Side-chain swaps in a minibinder against an actinomycete peptidase

The target is a peptidase from Actinomycetes, or possibly one domain of it: MQLPQWLARFNRHVTNPIQRIWAGWAPTFGILEHVGRKSGKHYRTPLSVFGTDEGVAILLTYGPDRDWLKNLTAAGTADMRRHGKTIRVTDPRVVPRDEAVARVRGPIRKVLARLPFEQAVLLRRV

The starting binder has 70 residues: EELTQEEKVLAAFLIPQQYFLDYNDLYMQYVGGQSEDPDEDPEEVEKELERRLAEAQEALANYEEELAKA

A model of the two together, with the target as the first chain:
Amino acid sequence: MQLPQWLARFNRHVTNPIQRIWAGWAPTFGILEHVGRKSGKHYRTPLSVFGTDEGVAILLTYGPDRDWLKNLTAAGTADMRRHGKTIRVTDPRVVPRDEAVARVRGPIRKVLARLPFEQAVLLRRV
Amino acid sequence: EELTQEEKVLAAFLIPQQYFLDYNDLYMQYVGGQSEDPDEDPEEVEKELERRLAEAQEALANYEEELAKA
Repeated sequence: MQLPQWLARFNRHVTNPIQRIWAGWAPTFGILEHVGRKSGKHYRTPLSVFGTDEGVAILLTYGPDRDWLKNLTAAGTADMRRHGKTIRVTDPRVVPRDEAVARVRGPIRKVLARLPFEQAVLLRRV
Repeated sequence: EELTQEEKVLAAFLIPQQYFLDYNDLYMQYVGGQSEDPDEDPEEVEKELERRLAEAQEALANYEEELAKA
């Protein structure tokens, strides 16, 4: 299957590793900088990020068993590039769908409630 | 409560975004050498990449259908 032209541009902008830096400018898009829990290497992971009163929520579409979350949990904190700024996040808490939806701020909450996920992680902004 | 048409299109867009980002995350671990658990079975990783890409492509097709209604 060949992707439509606009979606090919979408892939280059949001999923292409070279384009990772400016993904932090998209409204629901952020880049998590995290440190490898075994290697100490710095990694940058683009994610869909939703604002909450205390920080952010990130959907765990394929569950919580992912390296960036393990790295964040081991380090206790990480930096995130979001809305053109860098914030520090801490205290990861995996929560069920209903709690994540309840904590997301703004009109995007209605849209979030329709997305296919069962778990999310809440992060507190330092 | 019922979504407006604009909200439906946004929801339909955010779904493939999330799936493609999750595909990219695993891709970078496997191809980019960013995994902290390097002894994963390469065949199992490749099958998981195929599954995630298929789900992203299905979400994309659903988004295209929603756009056609707008």

The binder has two helices. The first lies across target Ser48, Leu59 and Thr61 and reaches a hydrophobic patch at target Val111, Leu115 and Pro116, while the loop between the helices meets target Gly36 to Tyr43. All structures and binding changes here are computed, not measured. Each mutant is built on the incumbent, the best design so far, and compared with it. In each contact, the binder residue comes first and its target partners follow.

We begin with F20Y+L67M. Binder Phe20 rests on target Phe10, and Leu67 has no steady partner. The predicted classification is affinity-neutral, so the starting design stays. The binder shifts, bringing Tyr20 against Pro17, Ile18 and Ile21, perhaps exchanging one hydrophobic patch for a comparable one.

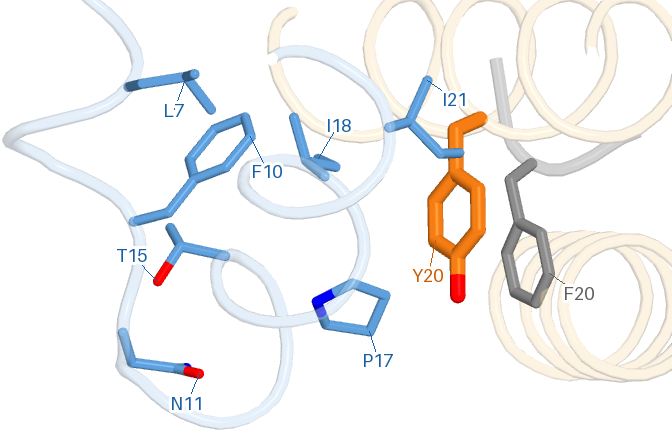
F20Y is shown with the old side chain gray, the new one orange and target residues, including Phe10, Pro17 and Ile18, blue. Each close-up shows one of several predicted models, with close polar atoms joined by dashes; the text goes by what most predictions agree on, which may be fewer bonds.

In E7G+F20L+D37H+L67M, the swaps at 20 and 67 come with changes to two salt bridges, Glu7 to Lys110 and Asp37 to Lys38. The computed effect on binding is detrimental. Leu20 moves to Trp6, while Gly7 and His37 only graze the target. Losing both charge pairs is a plausible cause.

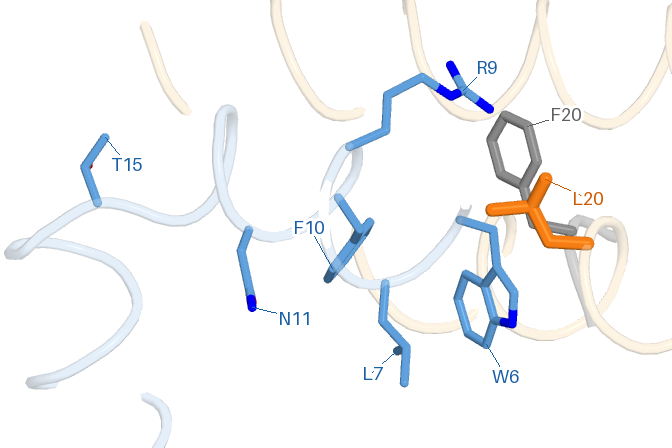
F20L is shown with target Trp6, Leu7 and Phe10.

E1W+E64W replaces Glu1, whose backbone hydrogen-bonds to Arg114, and Glu64, which has no regular contact. Carrying these swaps, the binder is predicted to be impaired relative to the incumbent. Trp1 keeps the bond and adds packing against Val101, Arg109, Lys110 and Ala113, while Leu10 leaves Ile108. The contacts do not clearly explain the decline.

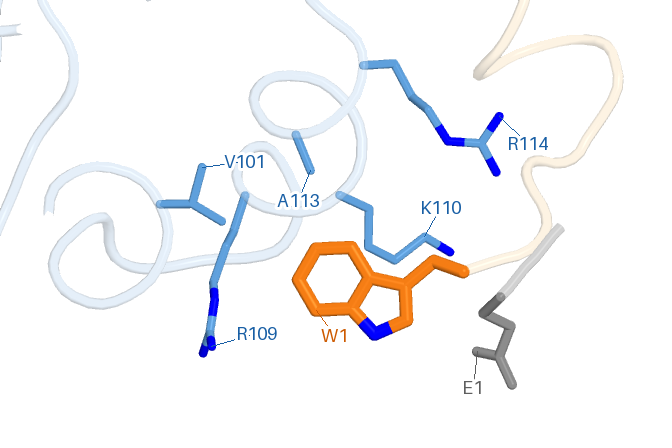
E1W is shown with target Val101, Lys110 and Arg114.

E7Y+Y19R+D25S+R52P alters Glu7, paired with Lys110; Tyr19, against Thr61, Tyr62 and Pro116; Asp25, on Thr45; and Arg52, on Tyr62. The expected effect on affinity is strongly detrimental. Arg19 and Ser25 find hydrogen bonds in a shifted pose, but Tyr7 cannot form the salt bridge. Proline, lacking a backbone amide hydrogen, may also disturb the second helix.

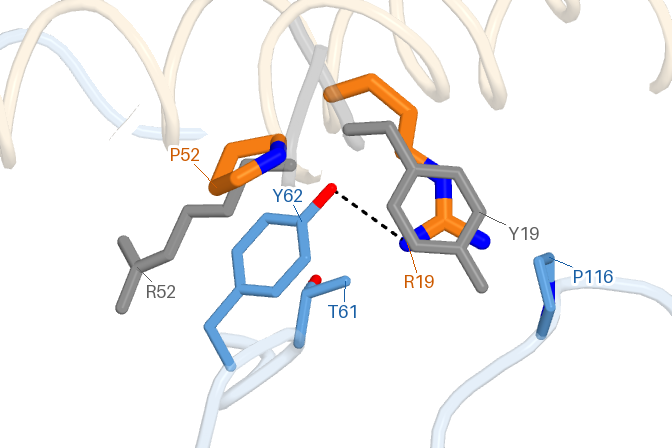
Y19R and R52P are shown with target Thr61, Tyr62 and Pro116.

Q17I+Q18H reaches the polar center, where Gln17 hydrogen-bonds to Thr28 and Ser48, and Gln18 to Ser48, Thr61 and the Leu59 backbone. The binder is now predicted to bind less readily. Ile17 turns to Trp6 and Phe10, and His18 keeps the Ser48 and Thr61 bonds but loses the backbone one. The thinner hydrogen-bond network probably accounts for the cost.

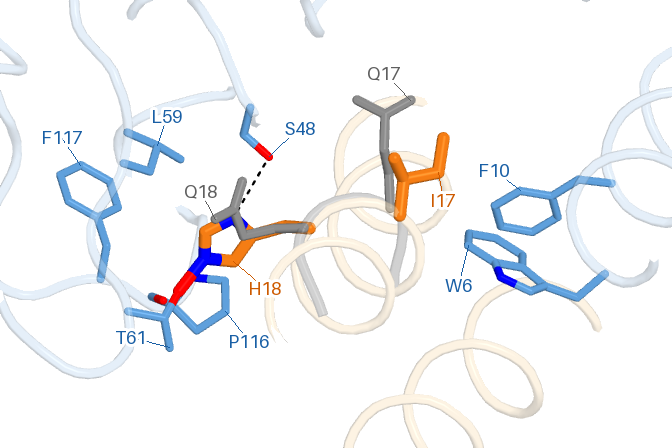
Q17I and Q18H are shown with target Trp6, Phe10, Ser48 and Thr61.

E2S+D22L changes Glu2, which brushes Lys110 and Arg114, and Asp22, which hydrogen-bonds to Thr61, touches Tyr62 and pairs with Arg66. Here the swaps lower predicted binding. Ser2 behaves much like Glu2, whereas Leu22 lies against Thr61 and Tyr62 without either polar interaction, making it the likelier cause.

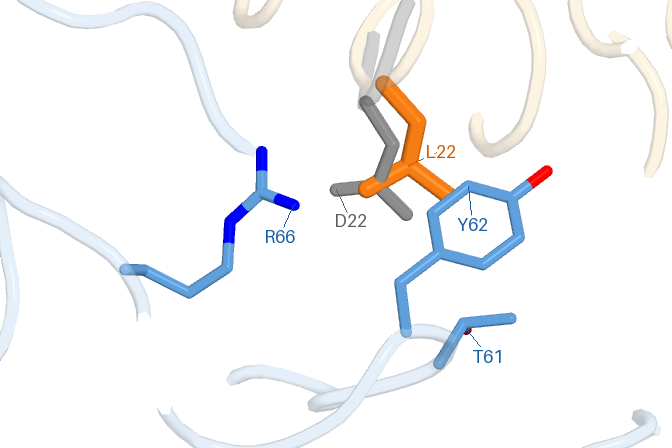
D22L is shown with target Thr61, Tyr62 and Arg66.

Q17R+M28N returns to Gln17, the partner of Thr28 and Ser48, and includes Met28, which has no stable contact. The mutant is classed as affinity-neutral by prediction and is not kept. Arg17 preserves both bonds, adds one to the Thr28 backbone and lies against Trp25 and Phe29. Meanwhile Leu10 leaves Ile108 and Leu14 leaves Thr28, so gains and losses may cancel.

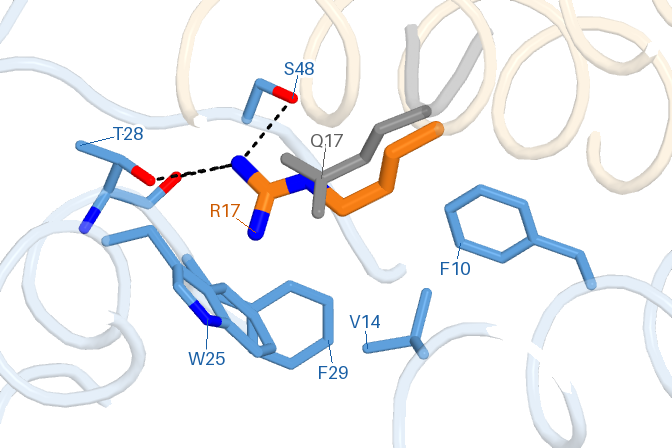
Q17R is shown with target Trp25, Thr28, Phe29 and Ser48.

E1D+Q18F+E36D+Q57K involves Glu1 at Arg114, Gln18 in the polar center, the uncontacted Gln57, and Glu36, which hydrogen-bonds to Ser39, Tyr43 and the backbone from Arg37 to Ser39. The modelled effect on binding is severely detrimental. Asp1 loses contact, and Phe18 packs without hydrogen bonds. The shorter Asp36 misses Tyr43 and the Ser39 backbone. Weakening two polar anchors together likely explains the large drop.

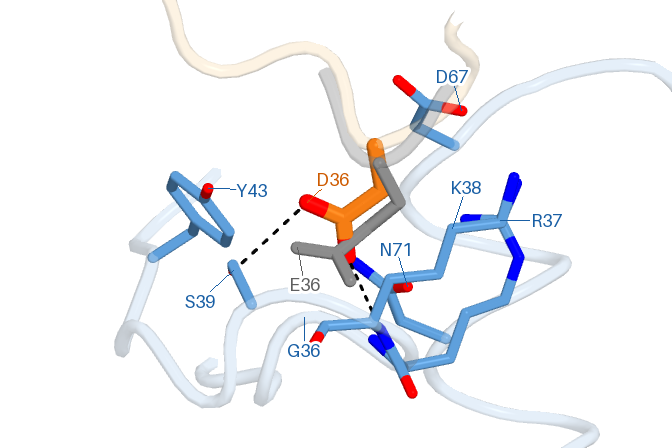
E36D is shown with target Arg37, Lys38, Ser39 and Tyr43.

L3W+I15W+F20N+Q34L replaces packing residues: Leu3 on Lys110 and Arg114, Ile15 on Leu115 and Pro116, Phe20 on Phe10, and Gln34 on Tyr43. With these swaps, the binder is greatly impaired in predicted binding. No reliable pose emerges, so the new contacts are unknown. Crowding by Trp15 and lost hydrophobic surface at Asn20 are possibilities.

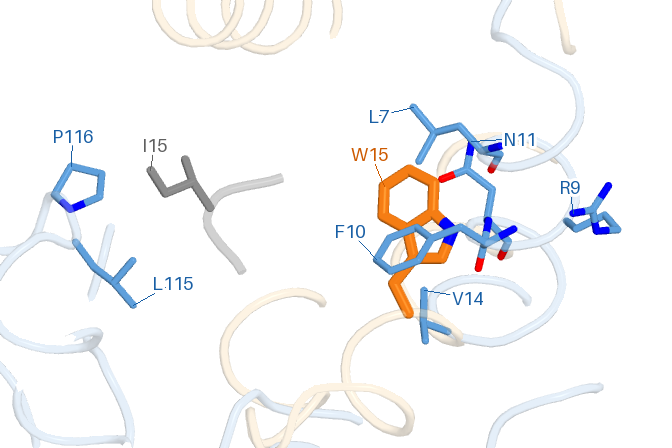
I15W is shown with the mutant laid onto the incumbent's pose, near target Phe10, Leu115 and Pro116.

In D25N+M28Y+Q34L+S35Y, the original Asp25 touches Thr45, Gln34 touches Tyr43, Ser35 skims Asp67 and Met28 is free. The expected effect on affinity is detrimental. Asn25 gains a bond to the Pro46 backbone, but the binder shifts, Tyr19 leaves Pro116, and Glu36 loses its Tyr43 bond. These indirect losses may outweigh the gain.

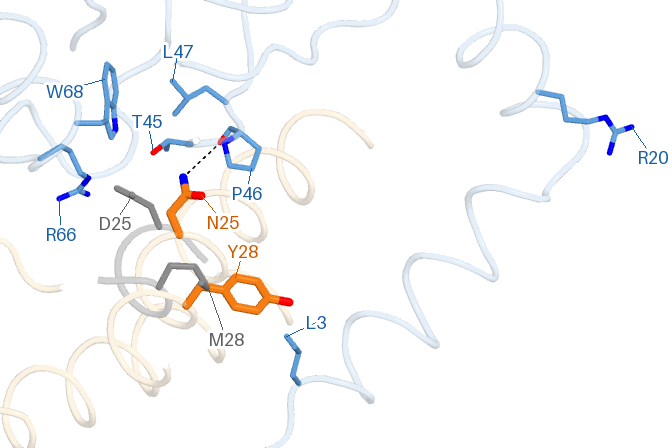
D25N and M28Y are shown with target Leu3, Thr45 and Pro46.

A11V+E55K changes Ala11, which scarcely reaches Val111 and Leu115, and Glu55, which hydrogen-bonds to Tyr62. The binder is now predicted to bind more readily, and this mutant becomes the incumbent. In a shifted pose, Val11 settles against Val111 and Arg114, while Lys55 only grazes Tyr62. Valine plausibly fills space that alanine leaves open, although neither swap is tested alone.

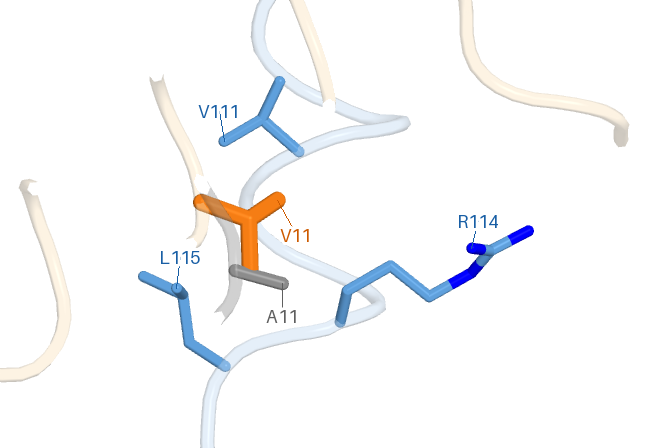
A11V is shown with target Val111, Arg114 and Leu115.

E6Y+Q34E replaces Glu6, which has no steady partner, and Gln34, on Tyr43. Here the swaps keep computed binding steady, and the incumbent stays. Tyr6 finds no partner and Glu34 still rests on Tyr43, consistent with an unchanged interface.

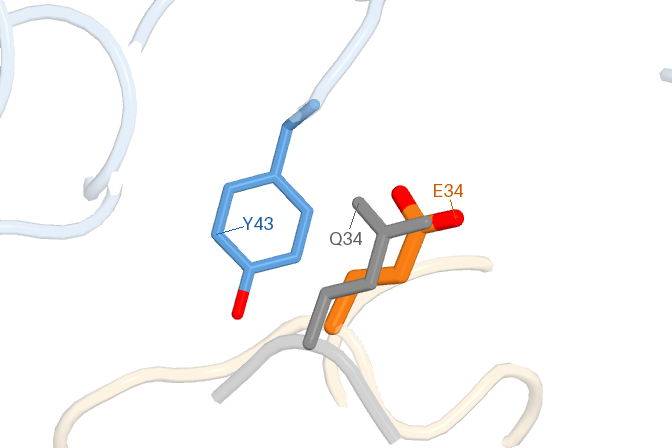
Q34E is shown with target Tyr43.

F13V+Q57Y alters Phe13, which lies on Trp25 in the incumbent, and the free Gln57. The predicted classification is affinity-neutral, and neither swap is retained. Val13 meets Ile21 and Gly24, while Tyr57 touches Pro17 and bonds to the His13 backbone. The new contacts may merely compensate for the lost aromatic pairing.

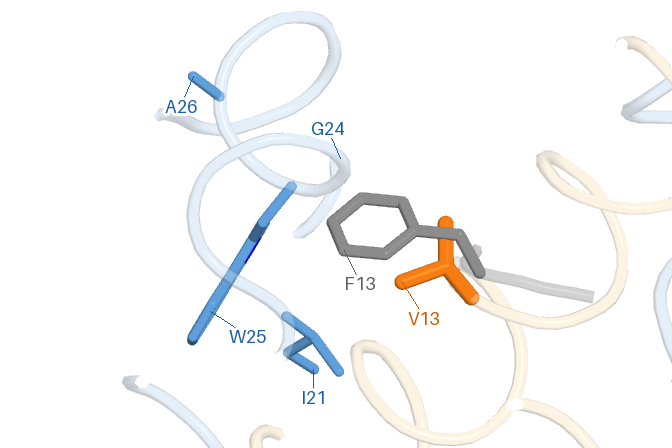
F13V is shown with target Ile21, Gly24 and Trp25.

E1H+E46L+E50L+R52Y changes Glu1 at Arg114, two glutamates without contacts, and Arg52, which rests on Tyr62 near the like-charged Arg66. The computed effect on binding is strongly detrimental. Leu46 and Leu50 reach Pro4 and Trp6, and Tyr52 bonds to the Thr61 backbone, but Gln17 loses its Ser48 bond. New contacts on the second helix may pull the first out of position.

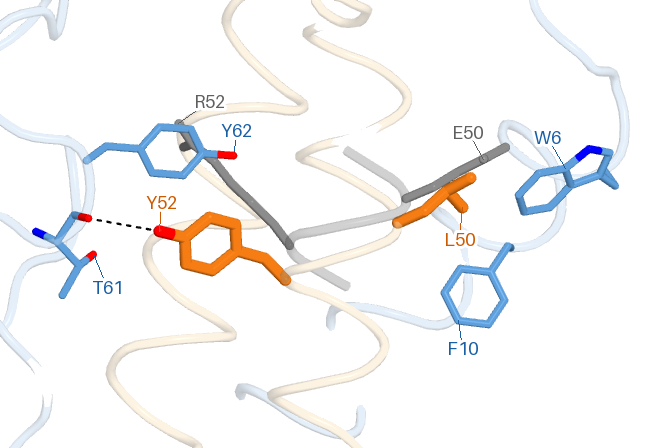
R52Y and E50L are shown with target Trp6, Thr61 and Tyr62.

E1R+L14Y+P16Q+D22L replaces Glu1 at Arg114, Leu14 on Thr28 and Leu115, the uncontacted Pro16, and Asp22 with its links to Thr61 and Arg66. Carrying these, the binder is predicted to be far weaker than the incumbent. Its placement is too uncertain to read contacts. D22L appears in an earlier loss, and a bulky Tyr14 or a helix reshaped without its proline could add to the damage.

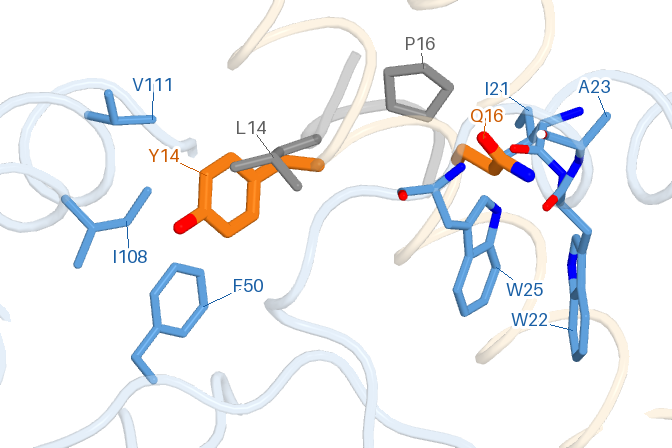
L14Y and P16Q are shown with the mutant laid onto the incumbent's pose, near target Trp25, Phe50 and Val111.

E6Y+Q17R+Q29E+G32V changes Gln17 at Thr28 and Ser48, Gln29 on Asp67, and the uncontacted Glu6 and Gly32. The expected effect on affinity is beneficial, and all four swaps enter the incumbent. Tyr6 packs against and hydrogen-bonds to Trp25. Arg17 keeps the glutamine's bonds and adds the Thr28 backbone and Phe29. Glu29 and Val32 make little or no contact, and Asp25 replaces Asp22 in the salt bridge to Arg66. E6Y and Q17R each appear earlier in neutral mutants, so any benefit from them may depend on each other or on the accompanying swaps.

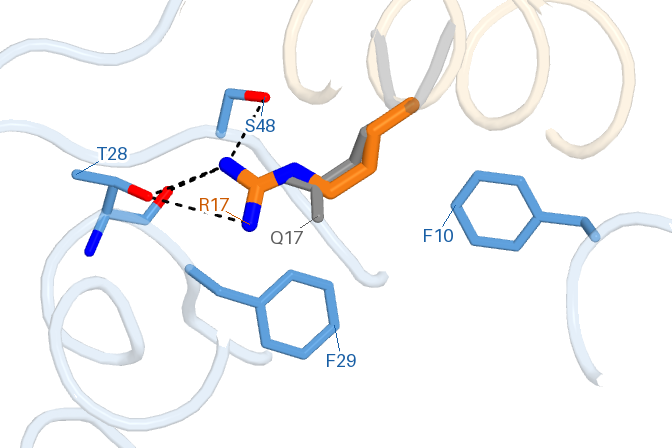
Q17R is shown with the old binder laid onto the new pose, near target Thr28, Phe29 and Ser48.

L14M+D25L replaces Leu14, on Leu115, and Asp25, now paired with Arg66. Here the swaps lower modelled binding. Met14 extends to Thr28 and Phe50, and Leu25 meets Trp68, but the Arg66 salt bridge disappears, Tyr6 leaves Trp25 and Arg17 leaves Phe29. The added packing apparently cannot repay those losses.

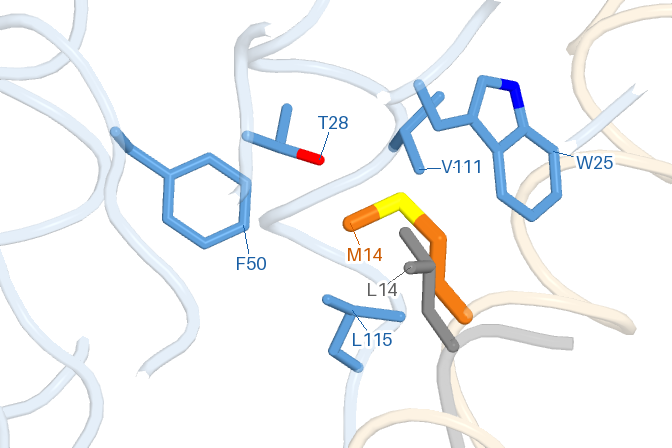
L14M is shown with target Thr28, Phe50 and Leu115.

The best design carries E6Y+A11V+Q17R+Q29E+G32V+E55K, has a confidently modelled interface and is predicted to bind far better than the start: EELTQYEKVLVAFLIPRQYFLDYNDLYMEYVVGQSEDPDEDPEEVEKELERRLAKAQEALANYEEELAKA

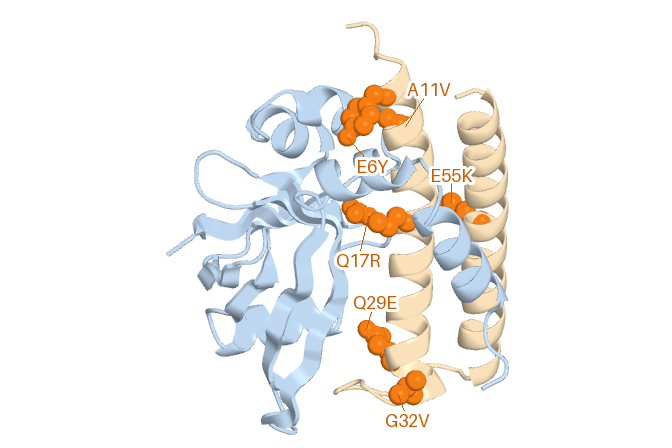
The final complex is shown with the target pale blue, the binder pale orange and side chains that differ from the start as orange spheres.

The predictions favor a binder with a polar center flanked by hydrophobic packing, although the swaps always come in groups, so each position's role is an inference. At the center, they favor side chains that satisfy target Thr28, Ser48 and Thr61: arginine at binder position 17, glutamine at 18 and aspartate at 22. Acidic residues at binder positions 7, 25 and 37 complement target Lys110, Arg66 and Lys38, and position 36 seems to need glutamate's full reach to engage both the target loop and Tyr43.

On the flanks, the predictions favor moderately sized aliphatic side chains at binder positions 11, 14 and 15 against target Val111, Leu115 and Pro116, with tyrosine at 6 against target Trp25. Binder positions 13, 20 and 34 tolerate some change. They disfavor trading polar anchors for hydrophobic residues, adding bulk at 14 or 15, and putting proline at 52. Extra peripheral contacts appear to be a poor bargain when they cost the central hydrogen bonds.